# Side-chain replacements in a minibinder against a Runella antitoxin domain protein

The target was the antitoxin Xre/MbcA/ParS-like toxin-binding domain-containing protein from Runella.

Target sequence: MPCTMFEINNWGELEIISVPIGKDVEEYSLQLAVLCKCGEDVFGELTQFVGWMNHPNHILSSKKPIELLETPYGFEWIHDELTRIAHGILA

Starting binder sequence: SKPLKIVKAIFDVLYEYETTIKKGKKDPKKIEEFEKKRDETVEILKKIDKEEAIMFLTPLIKMRKKEKGDDEVTKILEILLKKLKEN

Here is the predicted structure of the unmutated complex.
């Protein structure tokens, strides 16, 4: 398996990530918590994931990944990108 | 948006910890600067939405304690939560 995303073996919590941005703050809060866990698993430390979220990203035309959290697809995109980074680390 | 502002404020504290405390050698002056930033962020979160900030921190702290225990990052988040609940 190519990425550390499998360390998120609480698959029910991952299903929360796949839910679009809801109007319910509770849902958003759970999505954030799971995303932070995923990012920490990929980068090794939560603060490193935070740094990546705040850094302009070439793929996003120099927008910061954190800005995507306002969009319907932002959580999913960040999760998919973390998966790709994990693949690059292992490959 | 209000949710993004809350996330950014929380992340700013974690980034400040990384840059001032974790990488900056535990200089007492740097610790004081971080604690000032942490407390200012509590006030920012209260102005945005205290109840939503509590809702954002709660599952994050629970998940981290389950996986990582009470490391320094978790302690920082707990201090934010405690101070939000105090007033």
């Amino acid at each position: 398996m190519p990425c550390t995303m499998f360390e998120i073996n609480n698959w029910g919590e991952l299903e929360i990530i796949s839910v679009p941005i809801g109007k319910d703050v509770e849902e958003y809060s759970l999505q954030l918590a799971v995303l932070c866990k995923c990012g920490e698993d990929v980068f090794g430390e939560l603060t490193q994931f935070v740094g990546w979220m705040n850094h302009p990203n070439h793929i996003l035309s120099s927008k910061k990944p954190i800005e995507l959290l306002e969009t319907p697809y932002g959580f999913e995109w960040i999760h998919d990108e973390l998966t790709r980074i994990a693949h690059g680390i292992l490959a | 948006s209000k949710p993004l502002k809350i996330v950014k404020a929380i992340f700013d504290v974690l980034y400040e910890y990384e840059t001032t405390i974790k990488k900056g050698k535990k200089d007492p002056k740097k610790i004081e600067e971080f604690e000032k930033k942490r407390d200012e962020t509590v006030e920012i979160l209260k102005k945005i939405d205290k109840e939503e900030a509590i809702m954002f921190l709660t599952p994050l702290i629970k998940m981290r304690k389950k996986e990582k225990g009470d490391d320094e990052v978790t302690k920082i988040l707990e201090i934010l939560l405690k101070k939000l609940k105090e007033n």

All structures and binding outcomes described here were computed, and none was measured.

## Polar and nonpolar contacts of helices 1 and 3

The E18R mutant, in binder helix 1, was strongly disfavored by the calculation relative to the starting parent sequence. Glu18 had hydrogen-bonded to target Thr47 and Gln48 despite lying near the like charge of target Glu45. The mutant could not be placed reliably, so its contacts were unknown, but the longer, positive arginine probably could not reproduce those bonds.

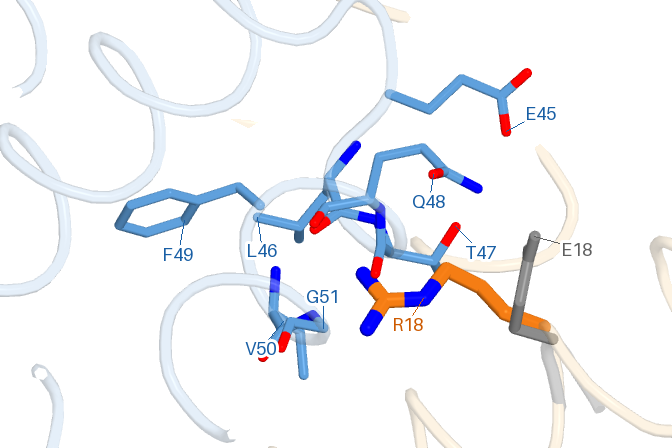
E18R overlaid on the parent pose, with the old side chain in gray, the new one in orange and target residues, including Glu45, Thr47 and Gln48, in blue. In every panel, a dashed line is a polar contact in that particular model; only those that persist from model to model count as bonds in the text.

M63K, in helix 3, came out far behind in the prediction. Met63 had rested against target Ala33, Val34 and Lys37, and the mutant had no dependable binding geometry. A positive charge may have been poorly tolerated on a nonpolar patch beside a target lysine.

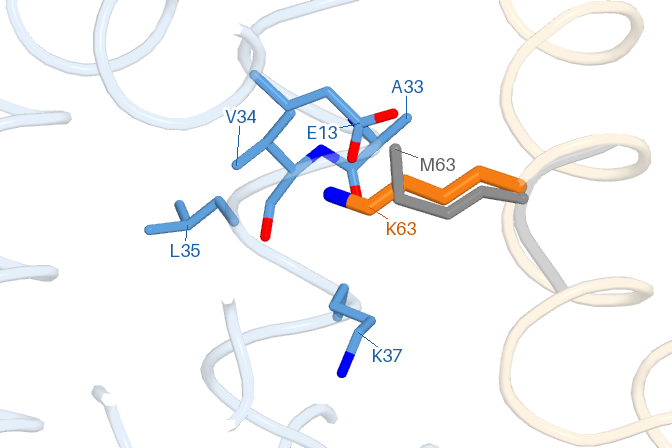
M63K overlaid on the parent pose near target Ala33, Val34 and Lys37.

## Helix 1 and its flanking loops

L4K, early in helix 1, underperformed in silico. Leu4 had packed against target Ile66 and Glu70, whereas lysine lay against target Glu67 and Glu70 and formed a salt bridge with the latter. The ion pair apparently did not repay the lost hydrophobic contact with Ile66.

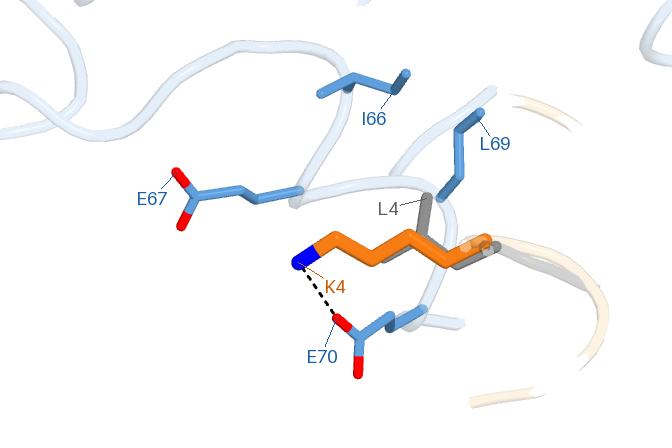
L4K with target Ile66, Glu67, Leu69 and Glu70.

At the binder's N-terminus, S1H left the prediction essentially unchanged and was not kept. Serine's hydrogen bonds to target Glu70 gave way to histidine packing against target Tyr28 and Glu70, which suggested an even trade.

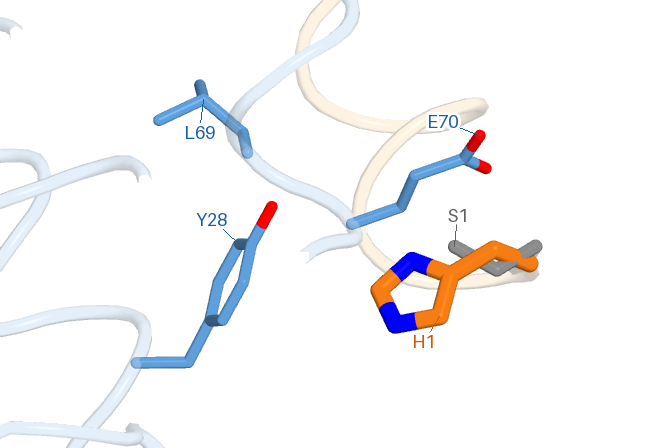
S1H with target Tyr28, Leu69 and Glu70.

The K22Y mutant, in the loop after helix 1, was expected to be a weaker binder. The salt bridge from Lys22 to target Glu45 became a hydrogen bond, and binder Glu18 lost both its proximity to Glu45 and its hydrogen bond to target Thr47. A positive side chain seemed better suited to this acidic spot.

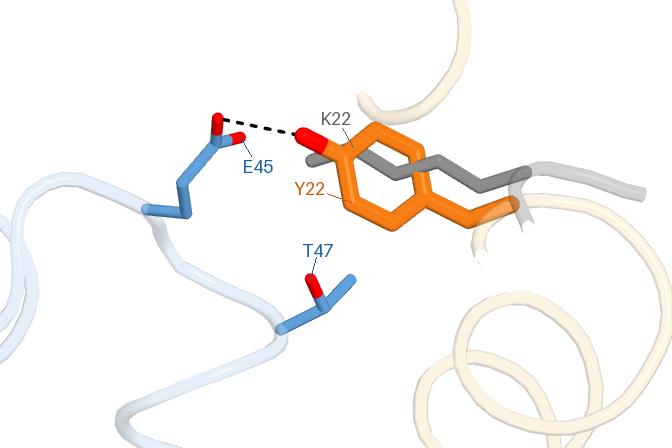
K22Y with target Glu45 and Thr47.

The calculation disfavored P3I, at the start of helix 1. Proline had contacted target Tyr28, while isoleucine reached target Ser29 and Leu32. Other contacts shifted too, and the losses included the salt bridge from binder Lys8 to target Glu67, so the cost may have arisen beyond position 3.

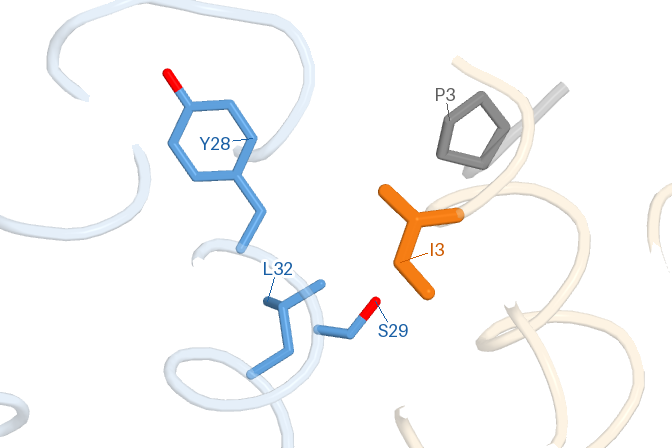
P3I with target Tyr28, Ser29 and Leu32.

Y15L, farther along helix 1, came out ahead in the prediction, and this mutant became the parent sequence. Tyrosine had lain against target Gly51, whereas leucine engaged target Val50 and Asn54, and binder Leu14 lost its own contact with Val50. The smaller aliphatic side chain probably fitted this face of the target helix better.

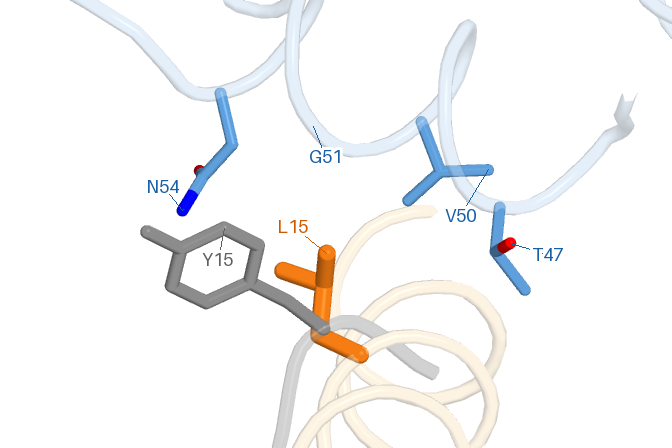
Y15L with target Val50, Gly51 and Asn54.

## The charged end of helix 3 and the ends of helix 1

R64E, in helix 3, outperformed the parent sequence in silico and was carried forward with Y15L. It exchanged a salt bridge to target Glu40 for a close pair of like charges while retaining contact with target Leu46, so local charge pairing did not explain the gain. Repacking may have contributed: binder Met63 moved from target Ala33 and Val34 to Cys36 and Leu46, and binder Leu4 picked up target Leu69.

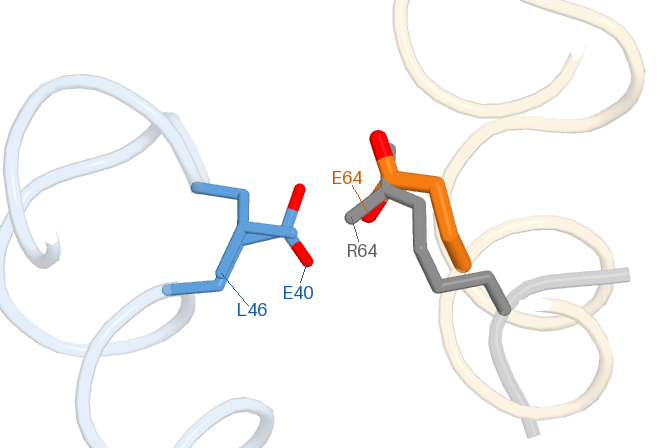
R64E with target Glu40 and Leu46.

Y17L, late in helix 1, fell behind this new parent sequence in the prediction. Tyr17 had only grazed target Thr47, and leucine made no consistent contact with the target. Binder Met63 lost its contact with target Leu46, but nothing at position 17 clearly accounted for the result.

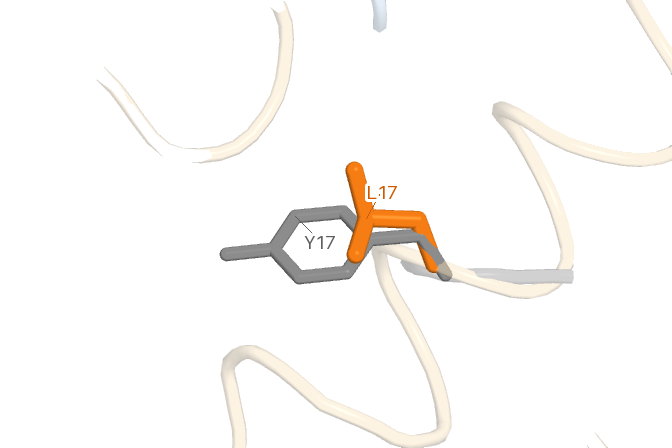
Y17L, with the parent binder overlaid on the mutant pose and no target residue near enough to draw.

P3F, at the other end of that helix, was neutral in the calculation and was not retained. Phenylalanine contacted target Leu69 in place of Tyr28. Because both replacements of Pro3 gave up Tyr28, that loss alone was unlikely to explain why isoleucine had fared worse, although their parent sequences differed.

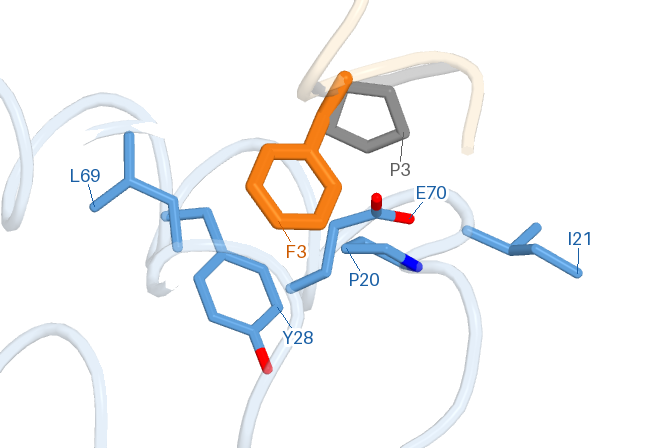
P3F with target Tyr28, Leu69 and Glu70.

## The binding face of helix 3 and the helices around it

The L60Q mutant, in the middle of helix 3, was expected to be a much weaker binder. Leu60 had sat against target Ala33 and Cys36, and no trustworthy arrangement emerged for the mutant complex. Burying a polar amide against these small, largely nonpolar residues was a likely cause.

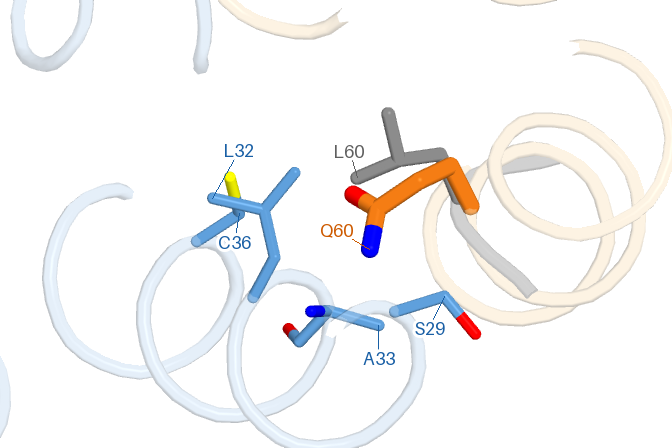
L60Q overlaid on the parent pose near target Leu32, Ala33 and Cys36.

M55F, earlier in helix 3, performed on a par with the parent sequence in silico and was set aside. Both residues touched target Val25 and Glu26 and made a backbone hydrogen bond to target Ser29. The site appeared to accept either large hydrophobic side chain.

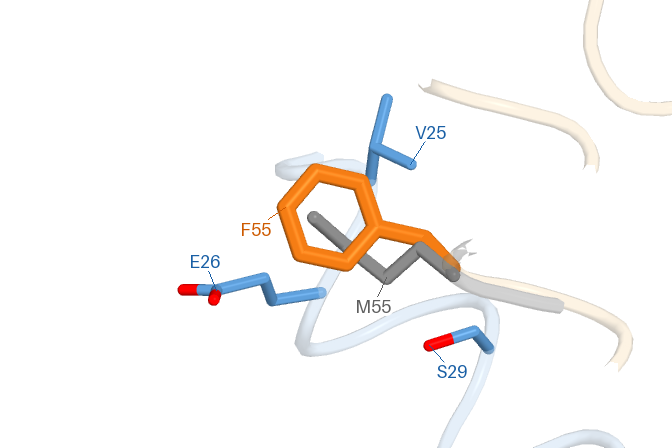
M55F with target Val25, Glu26 and Ser29.

In helix 4, I76V made no appreciable difference to the prediction, and Ile76 stayed. Neither residue had a persistent contact with the target, consistent with a conservative replacement outside the interface.

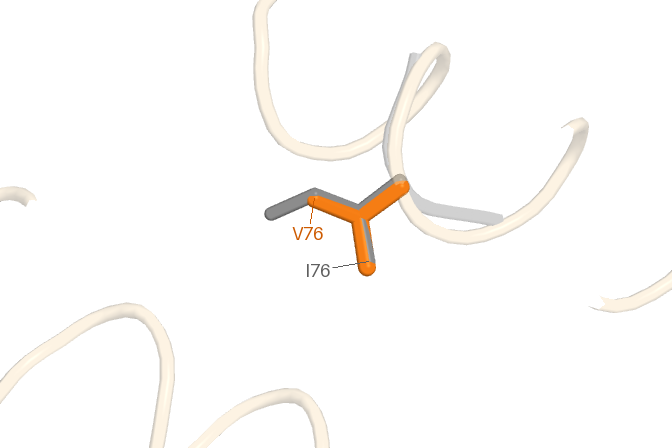
I76V, with no target residue near enough to draw.

The calculation was indifferent to E67S, late in helix 3, and it was not adopted. Serine kept the contact with target Lys37, removed a like charge near target Asp41 and hydrogen-bonded to target Glu40. Binder Lys68 lost its salt bridge to Glu40, which may have offset those gains.

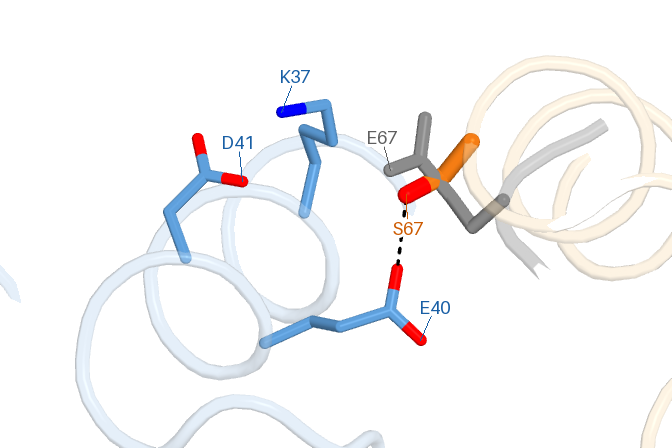
E67S with target Lys37, Glu40 and Asp41.

V7I, in helix 1, came out level in the prediction, leaving the parent sequence unchanged. Valine had contacted target Leu32, and isoleucine also reached target Tyr28 and Leu69. Binder Leu4 lost Leu69 in turn, so the extra bulk seemed partly to redistribute existing packing.

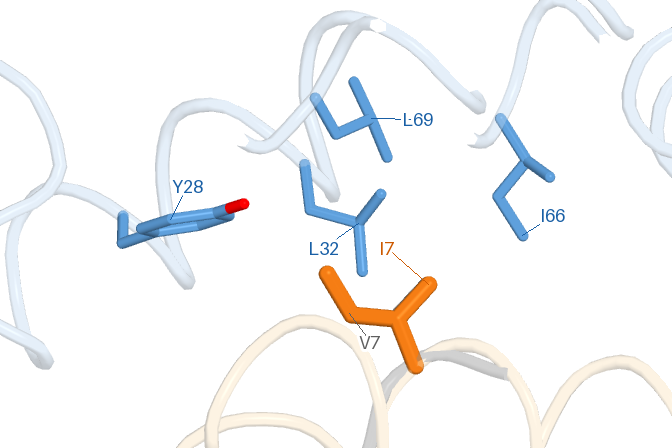
V7I with target Tyr28, Leu32 and Leu69.

L60F, in helix 3, underperformed in silico. Phenylalanine kept target Cys36 but exchanged target Ala33 for Leu46, while binder Pro59 lost Ala33 and binder Met63 lost Leu46. Together with the larger penalty for glutamine, this suggested that position 60 needed a nonpolar side chain compact enough to leave its neighbors in place.

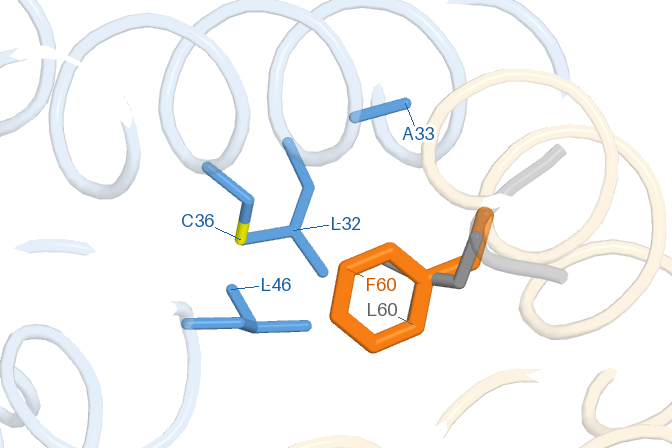
L60F with target Ala33, Cys36 and Leu46.

## The whole interface

The best design carried Y15L and R64E. It came out far ahead of the starting binder in the prediction, and its interface was modelled with confidence.

Final binder sequence: SKPLKIVKAIFDVLLEYETTIKKGKKDPKKIEEFEKKRDETVEILKKIDKEEAIMFLTPLIKMEKKEKGDDEVTKILEILLKKLKEN

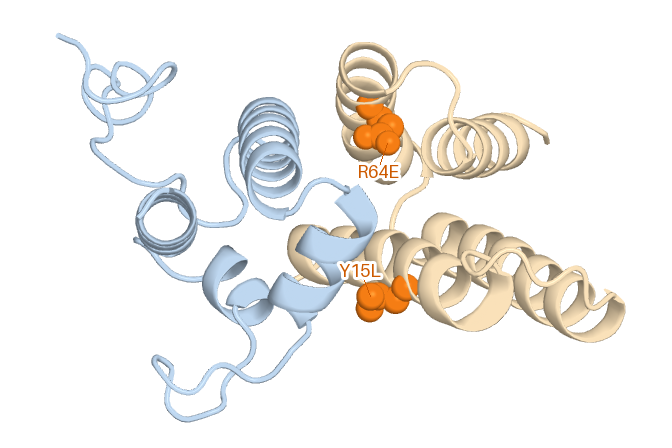
The final complex, with the target in pale blue, the binder in pale orange and the Y15L and R64E side chains as orange spheres.

The predictions favored a hydrophobic face built from two binder helices. On helix 1, Leu4, Val7, Phe11, Leu14 and Leu15 covered a target surface that included Leu32, Leu46, Val50, Met53 and Ile66, although Phe11 and Leu14 were never varied. Leucine was preferred to lysine at position 4 and to tyrosine at position 15. On helix 3, Leu60 and Met63 supplied nonpolar packing around target Ala33, Cys36 and Leu46, alongside the untested binder residues Phe56 and Pro59.

Among polar positions, the calculation favored binder Glu18 for target Thr47 and Gln48, and binder Lys22 for target Glu45. It also preferred glutamate to arginine at binder position 64, despite the nearby target Glu40. Binder positions 1, 7, 55, 67 and 76 tolerated the replacements tried without benefit. The binder residues to avoid, according to the predictions, were above all arginine at 18, glutamine at 60 and lysine at 63, followed by isoleucine at 3, lysine at 4, leucine at 17, tyrosine at 22 and phenylalanine at 60.